Q: What is the starting design, and how does it sit on its target?

A: It is a nanobody modelled against a DUF721 domain-containing protein from Bacteroidales. Every structure and binding label here is a prediction from a modelled interface, not a measurement.

Q: Here are the sequences, with the nanobody numbered sequentially rather than by an antibody scheme.

Target: MVRKSNTLSLGEAIKEFLDQYKHKDKINEAVIISSWSAVMGPNITKLTNDVYFKNGKLIVQLKSPTLRQELLMQRSKITEALNKHLGSNRIKGIVLR

Starting nanobody: QVKLQESGGGLVQPGGSLRLSCASSVPLSNFYRLGWYRQAPGKQRELVAGIMGEVVPTYADSVKGRFTISRDDAKNTVFLQMNSLTTEDTAVYYCNAAAVRNGERVDYWGQGTQVTVSS

A model of the two together, with the target as the first chain:
């Protein structure tokens, strides 16, 4: 609860750690979302309606069915490039809509 | 209008290297895909190397580890570094760029540059 206690229980300490970790994940989410424009460039970004990150997947809504079809053929290579840009393996896949 | 111009082709001995350049009349950021294709006499034009977006490269199996595609956006130029060349690499090499216009893919092509690998 409030900081009036001299000690935290193990359960309270674990919860505080997880809550702080959760907030850090939200900040990192914004960096993950921004990787789309950095990797794919302005032409594809201009044709992108929305990008968000959920359950380990980057979800991308595209304006062009033709572009969507082209990118679907390269999903694994795009995922690899996004993770390389981030320096991590946080993106498990992309979903193109 | 979009224009692509290749340079850097020529005659080279097996095991040698060449660097092809493709200058674009417009910023490379106008394209979602850039690439190099080649066509040997009597064969179909084939993809050699491509870049999707800014940094997503693809290579034909026959050139992996030997060829490197890159781009310099400040110079509006795409490069193909070709190492460990063999006679099987002899072809006309074409620069290609693709954009989406009015929902459709539009491809732009250079005129090609000859690469000849011979003893």
């Amino acid at each position: 609860m409030v900081r009036k206690s001299n000690t935290l229980s193990l359960g309270e300490a674990i919860k505080e750690f997880l809550d702080q970790y959760k907030h850090k994940d939200k900040i990192n989410e914004a960096v993950i979302i921004s990787s789309w424009s950095a990797v794919m460039g302005p032409n594809i970004t201009k044709l992108t309606n929305d990008v968000y990150f959920k359950n380990g997947k980057l979800i991308v809504q595209l304006k062009s069915p033709t572009l969507r079809q082209e990118l679907l053929m390269q999903r694994s290579k795009i995922t690899e490039a996004l993770n390389k840009h981030l320096g991590s393996n946080r993106i498990k896949g992309i979903v193109l809509r | 209008q979009v224009k692509l111009q290749e340079s850097g082709g020529g005659l080279v001995q097996p095991g040698g290297s060449l660097r092809l350049s493709c200058a674009s009349s417009v910023p490379l950021s106008n394209f979602y895909r850039l690439g190099w294709y080649r066509q040997a006499p009597g064969k179909q034009r084939e993809l050699v190397a491509g870049i999707m977006g800014e940094v997503v490269p693809t290579y034909a199996d026959s050139v992996k580890g030997r060829f490197t595609i890159s781009r310099d956006d400040a110079k509006n130029t795409v490069f193909l570094q070709m190492n460990s060349l063999t006679t099987e690499d002899t072809a006309v090499y074409y620069c290609n760029a693709a954009a989406v216009r009015n929902g459709e893919r539009v491809d732009y092509w250079g005129q090609g540059t000859q690469v000849t690998v011979s003893s």

Where do they meet?

A: On a mostly helical face of the target. The binder's CDR1 loop lies around Pro42 to Ile44 and reaches Glu70, CDR2 covers Val39, Leu71 and Ile78, and CDR3 meets Leu47, Thr66 and Glu70. Each mutant is compared with the baseline, the best design so far. Edits are always in the binder, and the residues they touch are the target's.

Q: Gly103 in CDR3 hydrogen-bonds to Thr66 through its backbone. What does Gly103Pro do?

A: Predicted binding is essentially unchanged, so glycine stays. The bond survives, suggesting that the loop tolerates a stiffer backbone here.

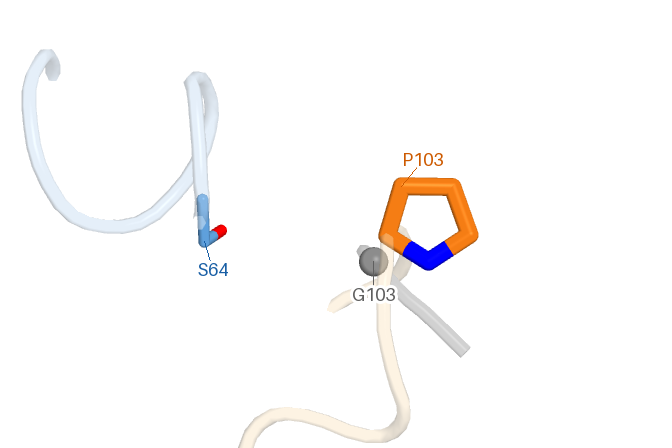
Gly103Pro beside the target's Ser64, with the old residue gray, the new one orange and the target blue. Here and below, any dashes link polar atoms that lie close in one sampled model; a bond that most other predictions lack is treated as absent in the text.

Q: Met52 in CDR2 rests against Leu71. How does Met52Asn fare?

A: It scores far below the baseline, with no reliable placement on the target. A short polar amide probably suits this greasy spot poorly.

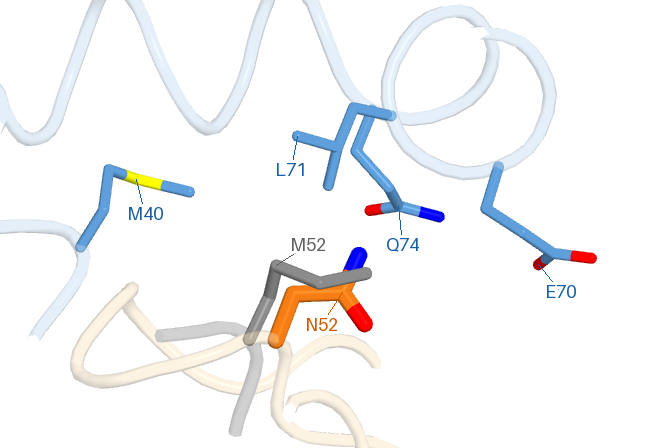
Met52Asn with target Met40, Glu70, Leu71 and Gln74.

Q: In CDR1, Ser29 touches Pro42, while Tyr32 lies against Ile44, Leu67 and Glu70. What about Ser29His with Tyr32Gln?

A: Predicted binding is sharply reduced, and the binding position becomes uncertain. Losing the ring at 32 is a plausible cause, but the edits are not separated.

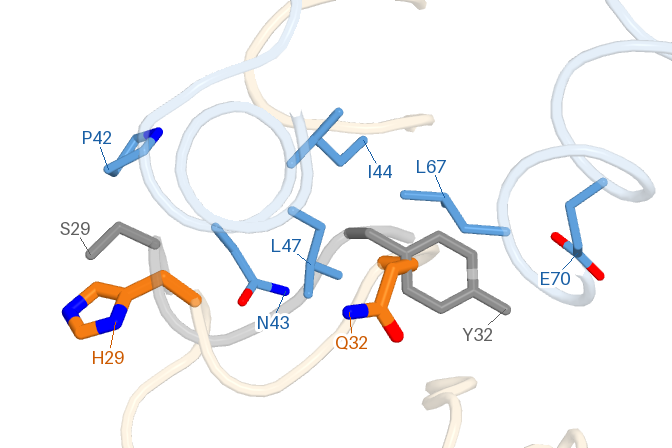
Ser29His and Tyr32Gln with target Pro42, Ile44, Leu67 and Glu70.

Q: Val55 in CDR2 contacts Val39. And Val55Pro?

A: It is expected to hurt badly, and no dependable complex emerges. Proline may distort the loop where the binder's neighboring Glu54 bonds backbone to backbone with Val39.

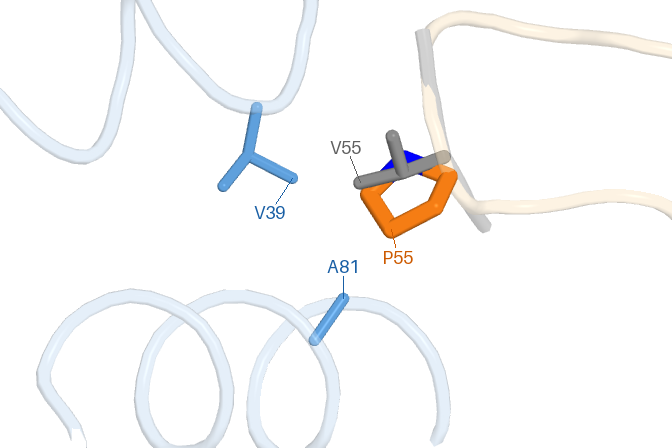
Val55Pro with target Val39 and Ala81.

Q: What of Tyr32His, replacing the ring against Ile44, Leu67 and Glu70?

A: Predicted binding is improved, and this becomes the baseline. Histidine keeps those contacts and adds hydrogen bonds to Glu70 and, through its own backbone, Asn43, although the binder's Glu54 loses its packing against Val39. A smaller polar ring seems to suit a site that is both greasy and acidic.

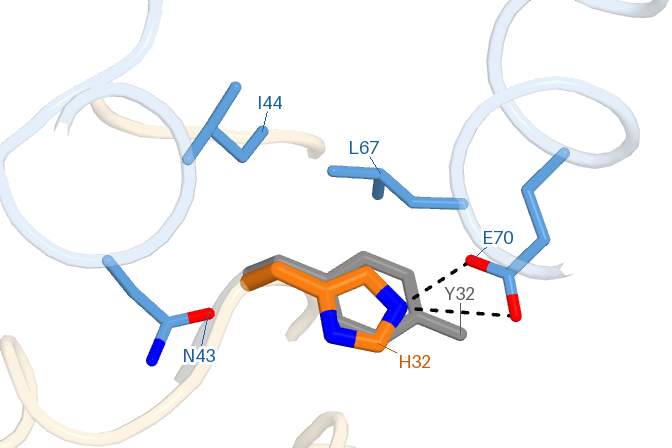
Tyr32His with target Asn43, Ile44, Leu67 and Glu70.

Q: Phe31 in CDR1 grazes Asn43, and Arg105 in CDR3 forms a salt bridge with Glu70. How do Phe31Thr and Arg105Tyr do together?

A: They score far below the baseline. Thr31 remains peripheral, while Tyr105 touches Thr66 instead of Glu70. Losing that charge pair may matter, but the binder's Arg33 picks up a bridge to Glu70, and Phe31 could have been supporting its loop, so the cause is unsettled.

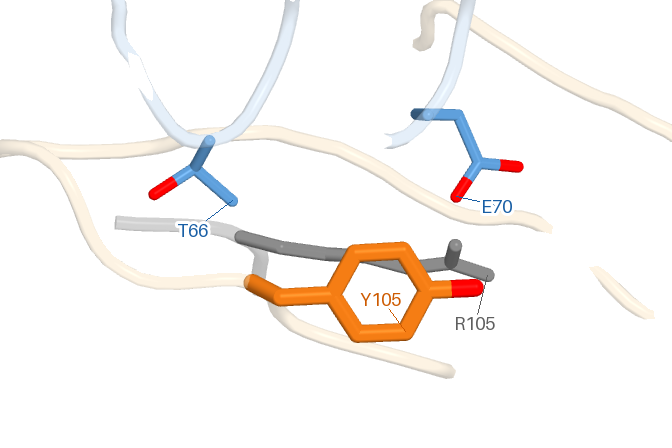
Arg105Tyr with target Thr66 and Glu70.

Q: Val100 in CDR3 sits against Leu47. What happens with Val100Lys?

A: Predicted binding is greatly reduced, with no trustworthy arrangement of the two proteins. Burying a charge against leucine is probably costly.

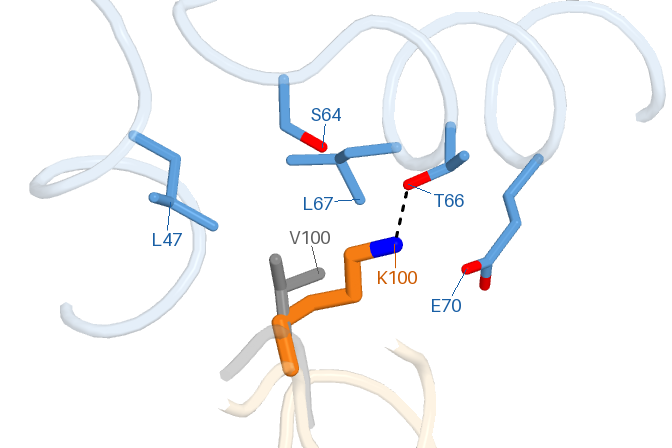
Val100Lys with target Leu47, Thr66, Leu67 and Glu70.

Q: Glu54 in CDR2 touches Gly41 and bonds to Val39's backbone, while Gly103 bonds to Thr66. What about Glu54Met with Gly103Asp?

A: The pair is expected to help, and both enter the baseline. Met54 keeps its predecessor's contacts and restores packing against Val39. Asp103 adds hydrogen bonds to Ser64 and Thr66, though the binder's His32 loses its bond to Asn43. Either the added hydrophobic contact or the new bonds could be responsible.

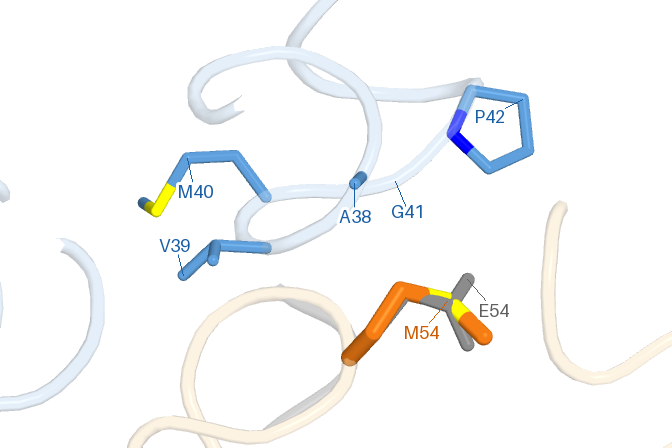
Glu54Met with target Val39, Met40 and Gly41.

Q: Ser29 still touches Pro42. Does Ser29Ala matter?

A: Predicted binding is about unchanged, and serine stays. Alanine touches Pro42 too, so the hydroxyl seems dispensable.

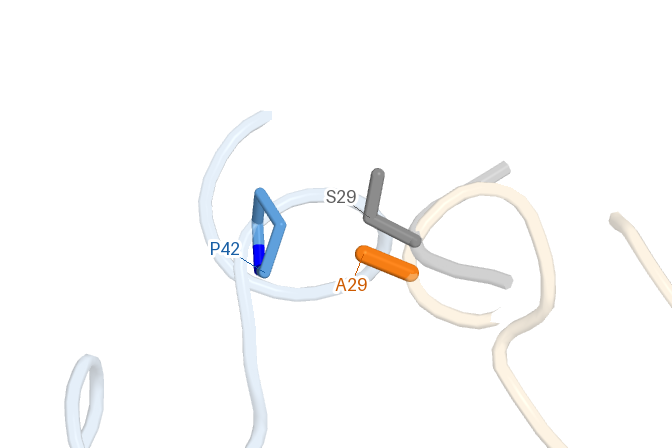
Ser29Ala beside target Pro42.

Q: Met52 lies against Ile44 and Leu71 in the current baseline. And Met52Leu?

A: It scores above the baseline and is carried forward. Leucine gives up Ile44, keeps Leu71 and gains Met40, Gln74 and Ile78. Its branched nonpolar shape probably fills the space between the helices better, offering a greasy surface that asparagine lacks.

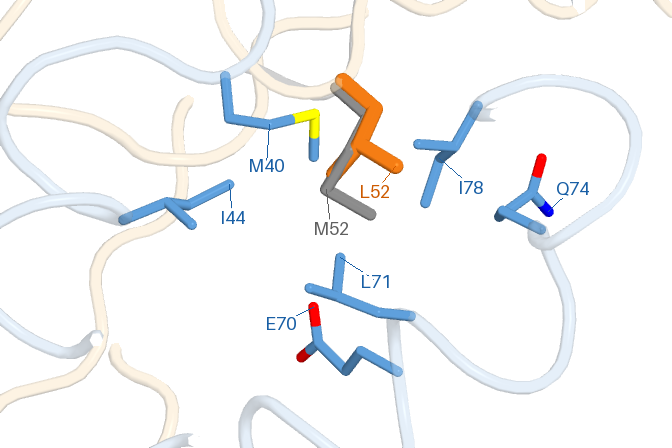
Met52Leu with target Met40, Ile44, Leu71, Gln74 and Ile78.

Q: Val56 in CDR2 meets Lys77, Ile78 and Ala81, and Val100 now meets Leu47 and Leu67. How does Val56Ile with Val100Phe fare?

A: Predicted binding is improved, and both are kept. Ile56 additionally reaches Val39, while Phe100 extends to Thr66 and Glu70 and forms a backbone hydrogen bond to Asn43. Fuller hydrophobic coverage probably outweighs the lost contacts of binder His32 with Leu67 and binder Thr58 with Gln74. Neither edit can take the credit alone.

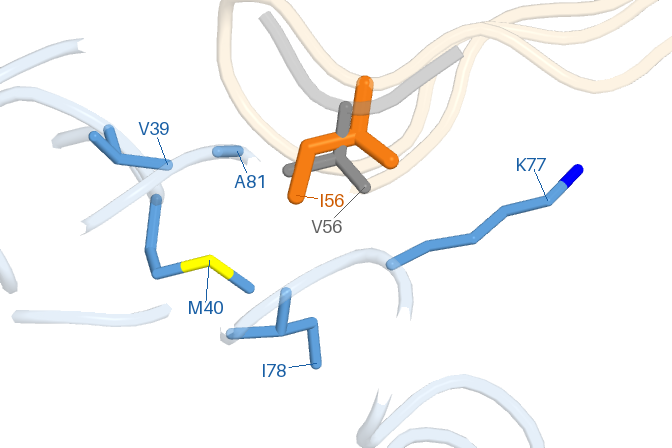
Val56Ile with target Val39, Lys77, Ile78 and Ala81.

Q: What does Ser29Thr do at the Pro42 contact?

A: It scores level with the baseline and is not kept. The contact persists, and the extra methyl apparently adds little.

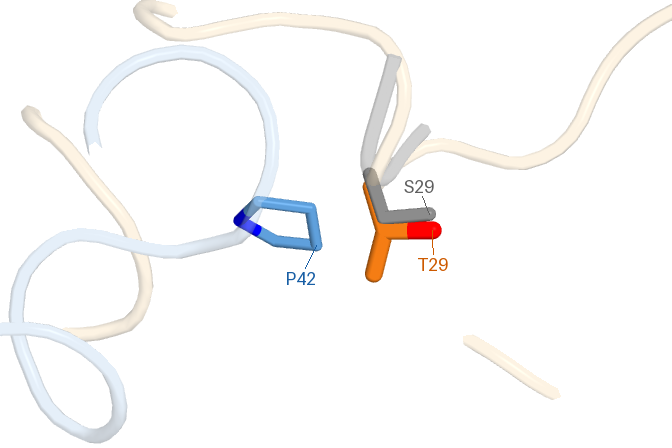
Ser29Thr beside target Pro42.

Q: Asn30 in CDR1 and Ala99 in CDR3 only brush Asn43 at this stage. What about Asn30Ser with Ala99Leu?

A: Predicted binding is effectively unchanged, so the baseline stands. Both replacements also just skim Asn43, probably too lightly to matter.

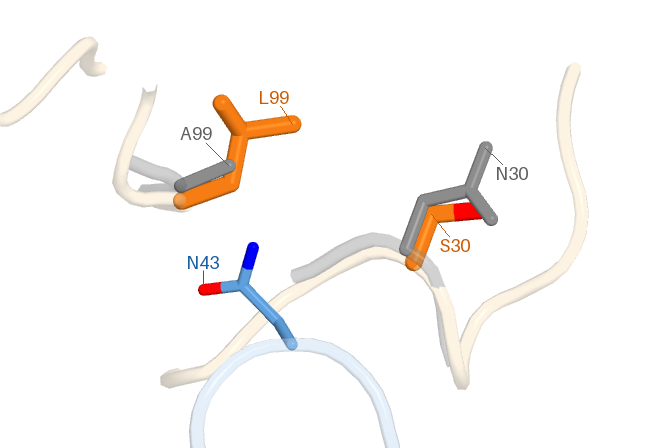
Asn30Ser and Ala99Leu near target Asn43.

Q: Ile56 contacts Val39, Lys77, Ile78 and Ala81, while Ala99 grazes Asn43. And Ile56Phe with Ala99Glu?

A: This mutant scores below the baseline. Phe56 trades all those contacts for Lys84, while Glu99 stays at the margin. The ring may be too bulky for isoleucine's niche, though this pair cannot establish that.

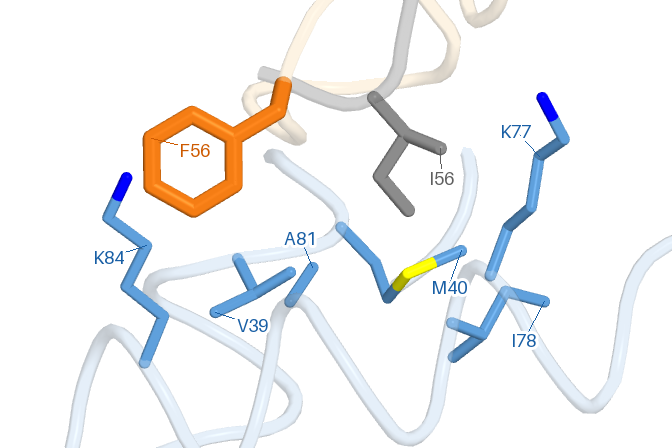
Ile56Phe with target Val39, Lys77, Ile78, Ala81 and Lys84.

Q: Gly53 in CDR2 barely reaches Val39 and Met40. What does Gly53Tyr do?

A: It is expected to hurt greatly. Tyrosine contacts Met40, Ile44, Leu71, Gln74 and Ile78, but the binder's Leu52 loses Met40, Leu71 and Ile78. The ring seems to displace a well-fitted neighbor, and the loop may also need glycine's flexibility.

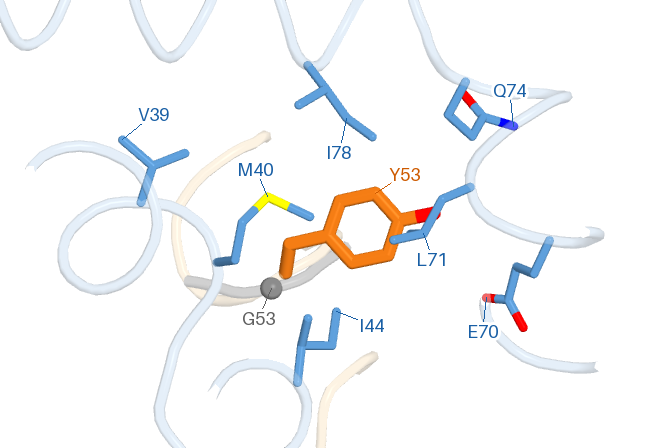
Gly53Tyr with target Met40, Ile44, Leu71, Gln74 and Ile78.

Q: How about Ile56Phe alone, in the niche formed by Val39, Lys77, Ile78 and Ala81?

A: Predicted binding is sharply reduced. The ring again leaves the niche for Lys84, supporting a poor fit. The contacts do not explain why the drop is smaller with Ala99Glu present.

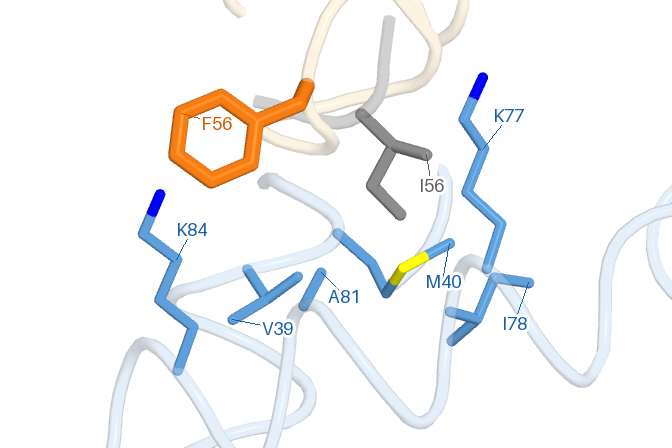
Ile56Phe alone, with target Val39, Ile78, Ala81 and Lys84.

Q: Ser29 touches Pro42, and Pro57 in CDR2 skims Lys77. What of Ser29Trp with Pro57Tyr?

A: They score about even with the baseline, and neither is kept. Trp29 still meets Pro42, and Tyr57's backbone hydrogen-bonds to Lys77. Both sites probably have room for bulk without rewarding it.

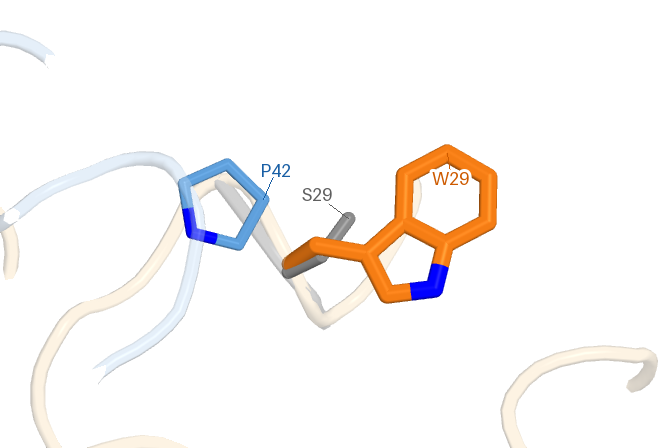
Ser29Trp beside target Pro42.

Q: Which design is best overall?

A: The one carrying Tyr32His, Met52Leu, Glu54Met, Val56Ile, Val100Phe and Gly103Asp. It scores far above the start, with a confidently predicted interface.

Final nanobody: QVKLQESGGGLVQPGGSLRLSCASSVPLSNFHRLGWYRQAPGKQRELVAGILGMVIPTYADSVKGRFTISRDDAKNTVFLQMNSLTTEDTAVYYCNAAAFRNDERVDYWGQGTQVTVSS

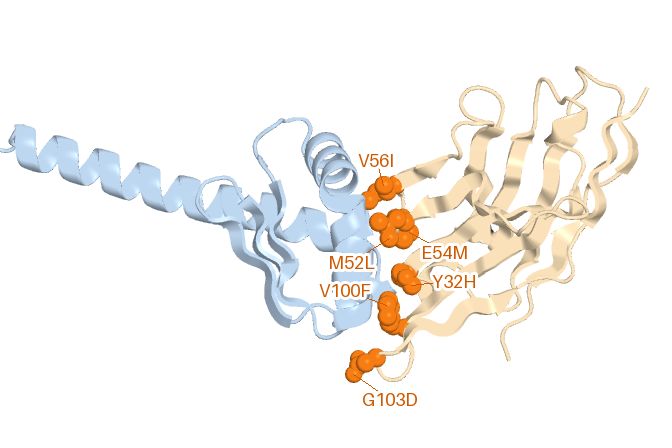
The final complex, with the target pale blue, the binder pale orange and side chains that differ from the start as orange spheres.

Q: What does this target want from a binder?

A: The predictions favor well-fitted nonpolar side chains. Binder Leu52 sits among target Met40, Leu71 and Ile78, Ile56 fills the niche beside Ala81, and Phe100 covers Leu47 and Leu67. Binder Met54 and Val55 lie against Val39, with Met54 keeping the backbone bond. Edits at 54, 56 and 100 come in pairs, so their individual benefits are uncertain.

The target's Glu70 is best met by hydrogen-bonding and positive partners, supplied by binder His32, Arg33 and Arg105. Binder Asp103 is less securely supported, as it is not among the final model's main contacts, and position 29 accepts varied sizes without gain.

The predictions disfavor a polar amide at 52, lysine at 100, proline at 55 and bulky rings at 53 or 56. They also suggest caution about removing the ring at 32, or replacing Phe31 and Arg105 together.